The target is a DUF6968 domain-containing protein from Phenylobacterium, and the sequence used here may be just one domain of it. The site takes in a strand edge, a helix face and the proline-rich stretch near the C-terminus.

Target: MTTPAIAERIFESPDGPVRLQIFPPQPDGQDWRCDYEIEGLSGEGQGHGMGVDGLQALYNALQGAHIKLLMSEHGRTGRLTWLEQTDLTLPLPAYLTADDVRASPPV

Starting binder, 86 residues: MEYKLEDLSKEELIELLKILLEIAEEEGDEHLIKILKRMIKNAKKQRLYNLYIVADFIISYMEYKYKDYGEYISEIIDKIIEKIKQ

Folding the sequences together gives this model.
């Protein structure tokens, strides 16, 4: 993708930096789509949010990215941080908490 | 043929969550049961795309935690979605 990101955040992890990039929301049929990419996670670091407009798509992309970060190996074990805190300062859907997402197996 | 969660209506997503709850109950996964019950109880008040995000989270959780049972949860989910659509 050659379109520049509109925002990014770099998180601290034991395996090096984790980089979230948010891309411009774009029309997708009758709805909107906002892509994001996360570098530094194993597996699939790509995803998107959908919405009825660009703001909803953007907001939902942030929520989806937040969930992927919290579900990662280091997110689940409290080793993924931003500004040295496990509060990554990203949104979540109503009725879903960070602790719900982090439900880590014993290490 | 693969189906996407994005193609489900709100009612179809709620039905999917109920089936995922049955799976969580069969596995005895009390953490996931708690989350699913809360989401289903509040599902009619949620916007469609919020339910999509929650469903995607639950499926990813199951793919991570239940992979030791030798199943590809995504293929099972695809079959469930196919049944819900018809």
């Amino acid at each position: 993708m050659t379109t520049p990101a509109i925002a990014e955040r770099i998180f601290e992890s034991p395996d090096g930096p984790v980089r979230l990039q948010i891309f411009p929301p774009q029309p997708d049929g009758q709805d909107w789509r906002c892509d994001y990419e996360i570098e530094g996670l194993s597996g699939e670091g790509q995803g998107h949010g959908m919405g009825v407009d660009g703001l909803q798509a953007l907001y939902n992309a942030l929520q989806g990215a937040h969930i992927k970060l919290l579900m990662s190996e280091h997110g689940r074990t409290g080793r993924l941080t931003w500004l040295e805190q496990t509060d990554l300062t990203l949104p979540l859907p109503a009725y879903l908490t960070a602790d719900d997402v982090r439900a880590s197996p014993p290490v | 043929m693969e189906y996407k969660l994005e193609d489900l209506s709100k009612e179809e997503l709620i039905e999917l969550l109920k089936i995922l709850l049955e799976i969580a109950e069969e596995e005895g996964d009390e953490h996931l049961i708690k989350i699913l019950k809360r989401m289903i109880k509040n599902a009619k008040k949620q916007r469609l795309y919020n339910l999509y995000i929650v469903a995607d989270f639950i499926i990813s959780y199951m793919e991570y935690k239940y992979k030791d049972y030798g199943e590809y949860i995504s293929e099972i989910i695809d079959k469930i979605i196919e049944k819900i659509k018809q």

The binder's second helix lies along target Y95 and D100, while its third reaches from target M50 past P93 to I67 and M71. All structures and binding outcomes here are predictions from modeling, not measurements. Each mutant is compared with the parent sequence, meaning the best design up to that point.

## Mutant 1: I53Y

Binder I53, in the third helix, packs against target N60, Q63 and P93. In the model, I53Y appears to compromise binding. No reliable bound arrangement emerges, so there are no new contacts to inspect. My guess is that the space suits a compact aliphatic group better than a long phenol. The replacement is dropped.

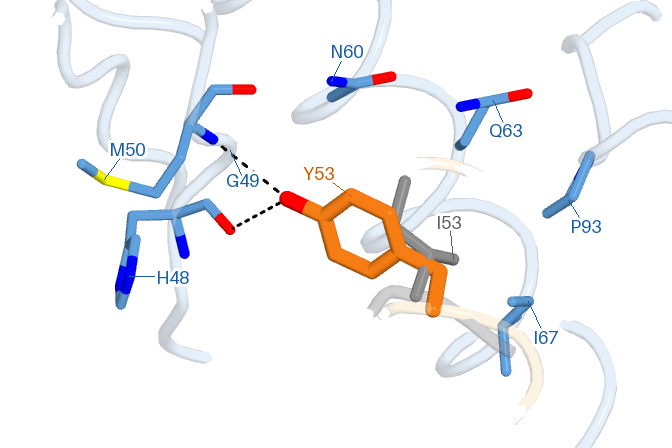
I53Y near target N60, Q63 and P93, with the old side chain gray, the new one orange and target residues blue. Each close-up shows one of several predicted models, with close polar atoms joined by dashes; the text counts only contacts that most of the models share.

## Mutant 2: I35L

Binder I35, in the second helix, rests against target D100. Bearing I35L, the binder is predicted to bind with about the same strength. Leucine keeps that contact and also reaches target L96, but swapping these hydrophobic isomers seems to buy little. The parent sequence stays.

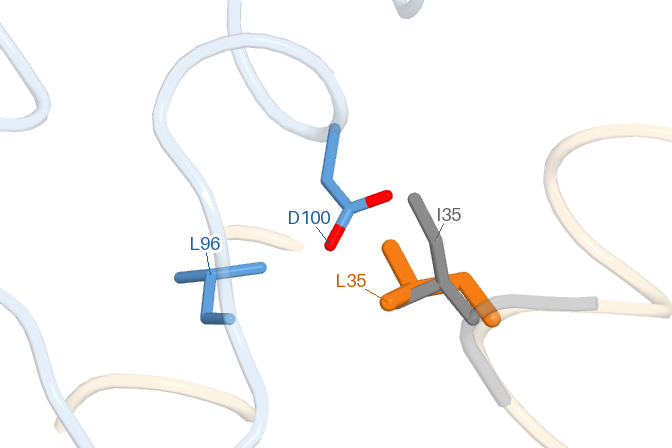
I35L beside target L96 and D100.

## Mutant 3: N42I/Q46L/Y64E

Binder N42 and Q46 both lean on target Y95, and Q46 hydrogen-bonds to the target's A94 backbone. Binder Y64, in the third helix, hydrogen-bonds to target R76 and packs against it and P105.

Evaluated together, these replacements hurt predicted binding. I42 and L46 still touch target Y95, and E64 forms a salt bridge with target R76. However, both hydrogen bonds and the P105 contact go, and binder E6 leaves target M50. The new charge pair may not cover those losses. None is kept.

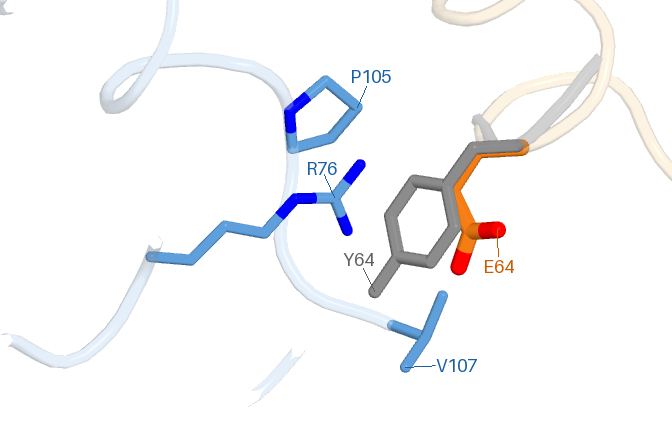
Y64E with target R76, P105 and V107.

## Mutant 4: R38E/I53V/V54N

Binder R38, in the second helix, packs on target Y95, hydrogen-bonds to its backbone and forms a salt bridge with target D100. Binder I53 and V54 share target P93, with I53 also touching N60 and Q63.

Taken as a set, the replacements appear to strongly disfavor binding in the model, and are discarded. The complex cannot be placed with confidence. Glutamate would put like charges together at target D100, while the other changes would thin the hydrophobic cover on P93. Any could contribute.

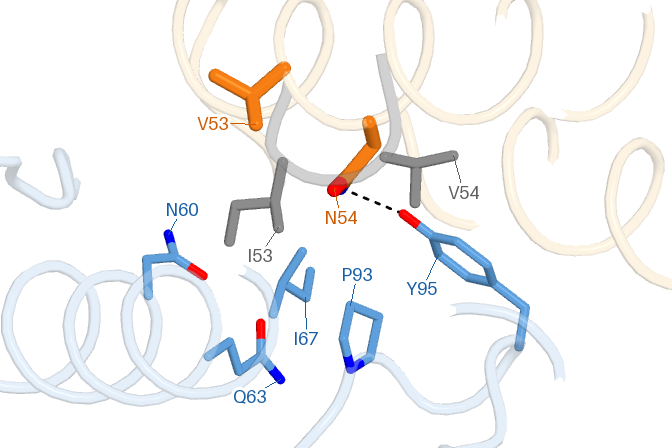
I53V and V54N around target N60, Q63 and P93.

## Mutant 5: F57H

Binder F57, in the third helix, sits among target I67, M71, L96 and V101. If I had to sum up the prediction for F57H, it'd be much worse. No convincing complex forms. Histidine is also a flat ring, but its nitrogens need hydrogen-bond partners, which this greasy pocket probably cannot supply. Phenylalanine stays.

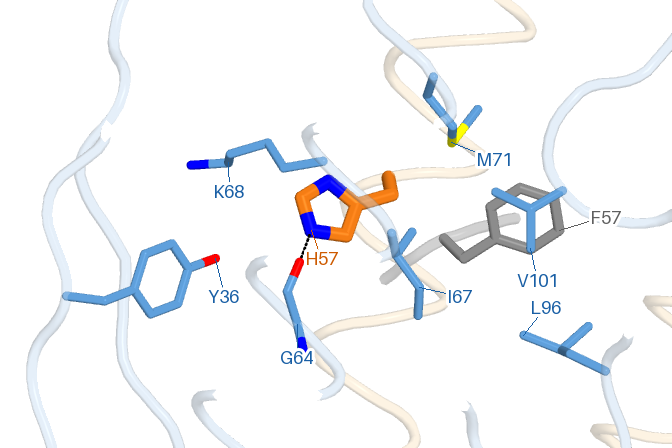
F57H among target I67, M71, L96 and V101.

## Mutant 6: Y64M

Binder Y64 has its hydrogen bond to target R76 and its packing against R76 and P105. Y64M renders the binder more potent in the prediction. Methionine gives up those contacts and settles against target M71. A flexible nonpolar chain may fit the pocket's edge better than a rigid ring, and the hydrogen bond looks dispensable. This becomes the parent sequence.

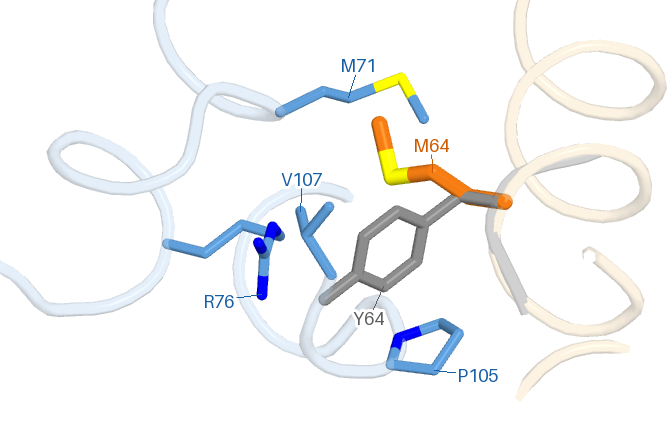
Y64M near target M71, R76 and P105.

## Mutant 7: R38K/N42Q/I53V

Binder R38 ties together target Y95 and D100, N42 rests on Y95, and I53 spans target N60, Q63 and P93. By the calculation, the trio appears to compromise binding.

K38 only grazes its partners, Q42 keeps target Y95, and V53 no longer reaches P93. Binder Q46 also loses its backbone hydrogen bond. In exchange, binder N50 hydrogen-bonds to target N60, and V54 picks up target Y95 and L96. The grip on the target loop seems looser overall, though no single replacement can be blamed. The set is dropped.

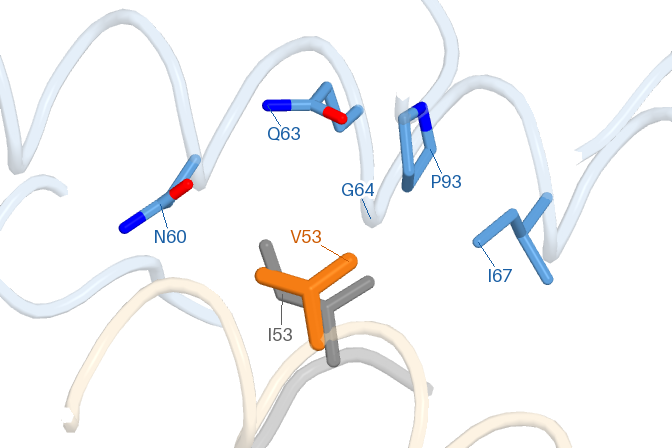
I53V with target N60, Q63 and P93.

## Mutant 8: E6Q/R38I/V54F

Binder E6, in a loop, hydrogen-bonds to target H48. Binder R38 holds target Y95 and D100, and V54 touches target P93. With these replacements, the binder is expected to bind far less strongly.

The model finds no dependable docking. Isoleucine cannot make arginine's polar contacts, phenylalanine may crowd the proline, and glutamine removes a charge beside the histidine. Their shares cannot be separated, and none is retained.

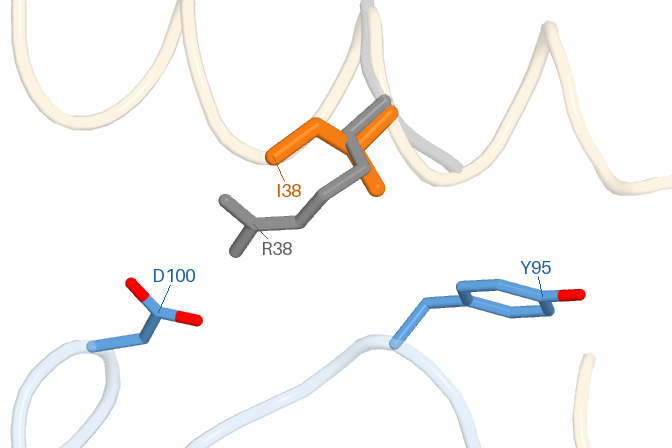
R38I near target Y95 and D100, overlaid on the parent's pose.

## Mutant 9: I35V/R47P/I73L

Binder I35 contacts target D100, the loop residue R47 just brushes target Q56, and I73, in the fourth helix, has no persistent target contact. Modeled as a group, these replacements help binding.

V35, P47 and L73 show essentially the same contacts, so the interface does not explain the gain. Proline might stiffen the loop before the third helix, but that is speculation. All three enter the parent sequence.

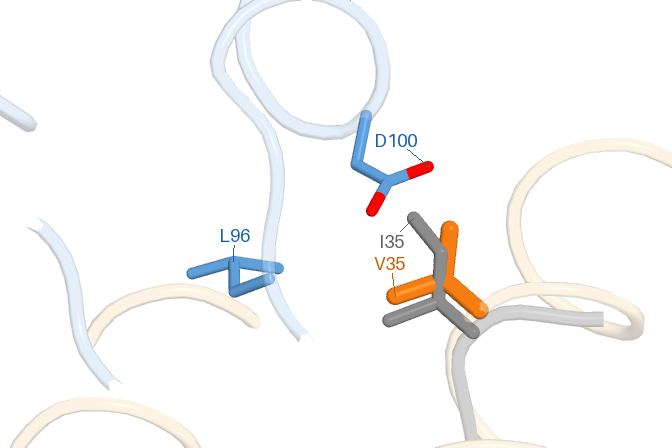
I35V next to target L96 and D100.

## Mutant 10: D29S/R38Q/F57A

Binder D29, in a loop, touches target P106. Binder R38 pairs with target D100 and Y95, and F57 fills the target's hydrophobic pocket. Taken together, the changes appear highly unfavorable for predicted binding.

No trustworthy pose results. Losing both the charge pair and the pocket-filling ring is a plausible cause, with the role of D29S unknown. The parent sequence is unchanged.

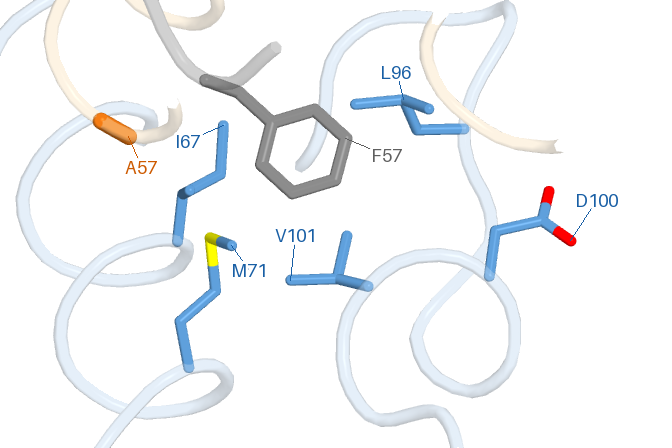
F57A with target I67, M71, L96 and V101.

## Mutant 11: F57A

Here only binder F57 changes, the ring that meets target I67, M71, L96 and V101. In a word, the prediction is worse.

The binder shifts, leaving A57 against target I67 and K68. Binder K34 gains a salt bridge to target D100, while binder I53 and V54 slide from target P93 to G64 and I67, and Q46 loses its backbone hydrogen bond. Alongside F57H, this suggests the position needs both bulk and hydrophobicity to hold the pose. F57 remains.

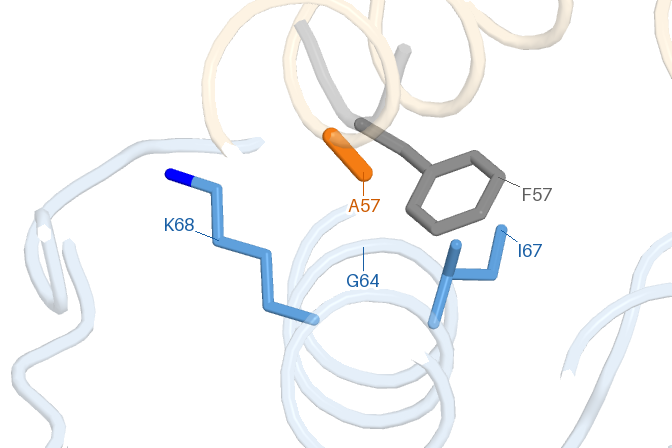
F57A near target G64, I67 and K68, with the parent binder overlaid on the mutant's pose.

## Mutant 12: H31K/N42W/N50Y

Binder H31, in the second helix, hydrogen-bonds to the target's D100 backbone and packs against D100 and A103. Binder N42 touches target Y95, and N50, in the third helix, touches target P93.

The combination renders the binder much less potent as modeled, with no well-defined complex. Two large aromatics may overcrowd the target loop, and lysine may not reproduce histidine's fit. All three are set aside.

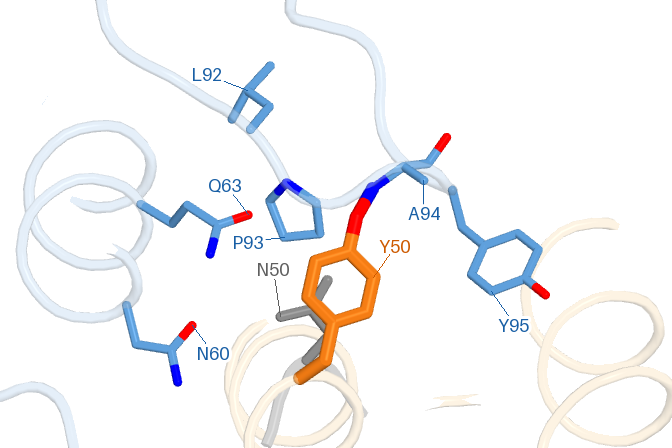
N50Y near target Q63, P93, A94 and Y95.

## Mutant 13: M64I

Binder M64 lies against target M71. According to the model, M64I appears to be neutral. Isoleucine makes only a glancing contact with M71, so close packing there is probably not the whole reason methionine beat tyrosine. A nonpolar side chain smaller than the ring may be enough. M64 stays.

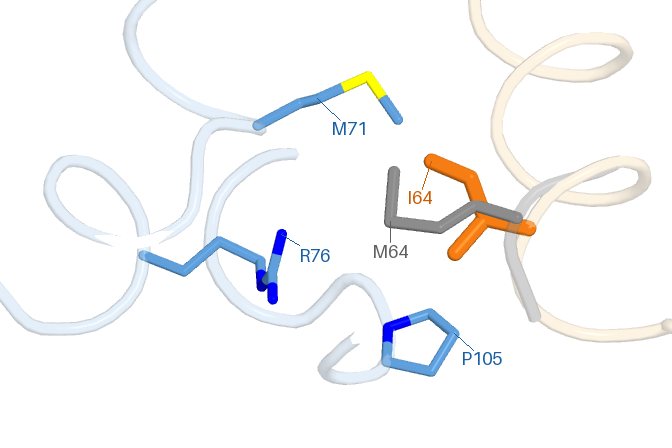
M64I with target M71, R76 and P105.

## Mutant 14: N50E

Binder N50 rests on target P93. Carrying N50E, the binder is predicted to bind more strongly.

Glutamate keeps that contact, packs against target Q63, and hydrogen-bonds to both Q63 and the target's A94 backbone, while binder I53 lets go of Q63. The longer side chain probably lets the carboxylate bridge donors on the target's helix and loop. E50 joins the parent sequence.

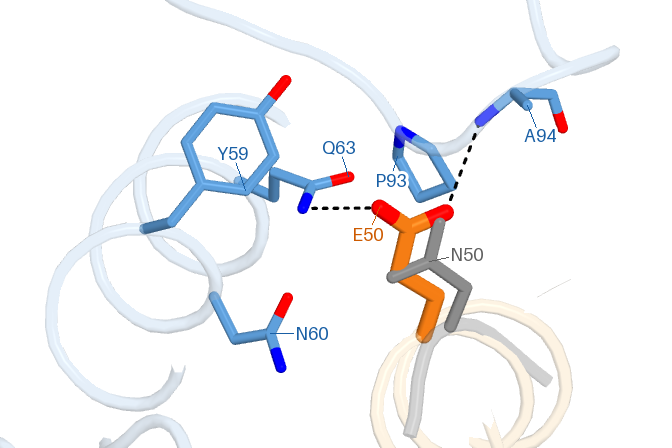
N50E among target Q63, P93 and A94.

## Mutant 15: E6D/Y61L/K65W

Binder E6 hydrogen-bonds to target H48 and packs on H48 and M50. Binder Y61 touches target S104 and P105, and K65 touches P105. When evaluated, this set hurts computed binding.

D6 retains only target M50, L61 moves to target M71, and W65 spreads over target R76, S104 and P105. Binder Q46 also packs on target A94. Aspartate may be too short to reach H48, though the other changes could matter as much. Nothing carries forward.

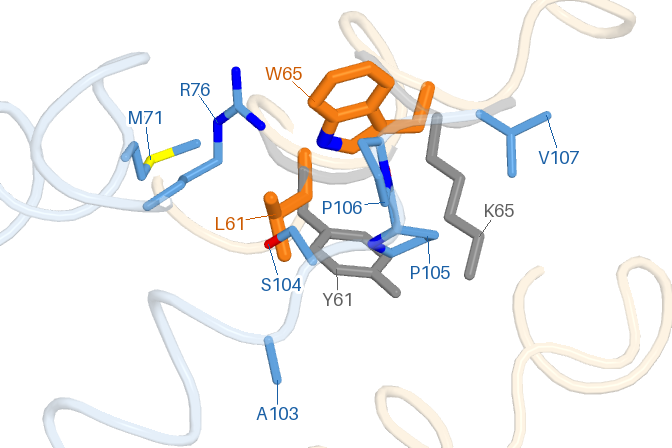
Y61L and K65W near target M71, R76, S104 and P105.

## Mutant 16: Y61A

Binder Y61, in the third helix, lies on target S104 and P105. Taken on its own, Y61A appears binding-neutral in the prediction.

Alanine still touches S104. Binder H31 and F57 now reach it too, and M64 meets target P105, while binder S60 loses target M71. Neighbors seem to compensate for the missing ring. The parent sequence keeps Y61.

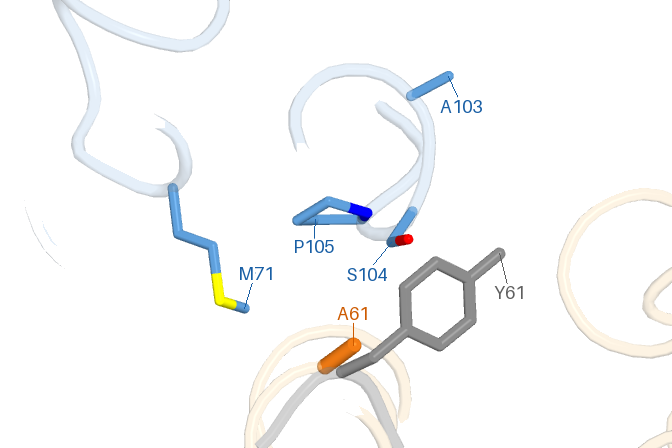
Y61A beside target S104 and P105.

## Mutant 17: I19K/R38K/Y52W

Binder I19, in the first helix, and Y52, in the third, have no lasting target contacts, while R38 grips target Y95 and D100. My one-word summary of the prediction is better.

K19 stays off the interface, and W52 reaches target H48. Unlike in mutant 7, K38 preserves arginine's packing, backbone hydrogen bond and salt bridge, so its fit seems to depend on context. Binder M39 gains target L96, and E6 loses target M50. The larger ring is a plausible contributor, but it is not tested alone. All three are kept.

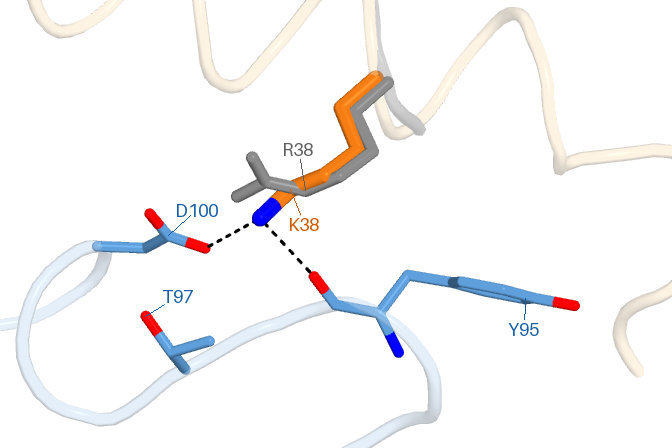
R38K with target Y95, T97 and D100.

## What the target wants

The best design is mutant 17, which carries I19K/I35V/R38K/R47P/N50E/Y52W/Y64M/I73L. It is predicted to bind far better than the starting binder, with a confidently modeled interface.

Final sequence: MEYKLEDLSKEELIELLKKLLEIAEEEGDEHLIKVLKKMIKNAKKQPLYELWIVADFIISYMEMKYKDYGEYLSEIIDKIIEKIKQ

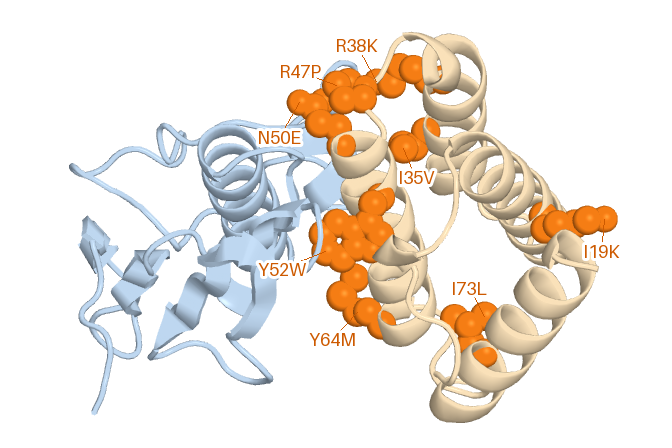
The final complex, with the target pale blue, the binder pale orange and side chains that differ from the start as orange spheres.

The predictions favor a large hydrophobic ring at binder 57, set among target I67, M71, L96 and V101. Next to it, compact aliphatic residues at binder 53 and 54 cover target P93. Binder 64 does well with methionine or isoleucine, while binder 35 and 61 tolerate some variation.

Around that core, the models favor well-placed polar groups. Glutamate at binder 50 links target Q63 to the A94 backbone. Arginine or lysine at binder 38 pairs with target D100 and the Y95 backbone, although the evidence there comes only from combined replacements. Binder H31 and Q46 add backbone hydrogen bonds, and binder E6, Y49 and W52 hold the strand region at target H48 and D31.

The predictions argue against a small or polar residue at binder 57, tyrosine at 53 and, less directly, losing the positive charge at 38 or crowding the target's P93 to Y95 loop with aromatics.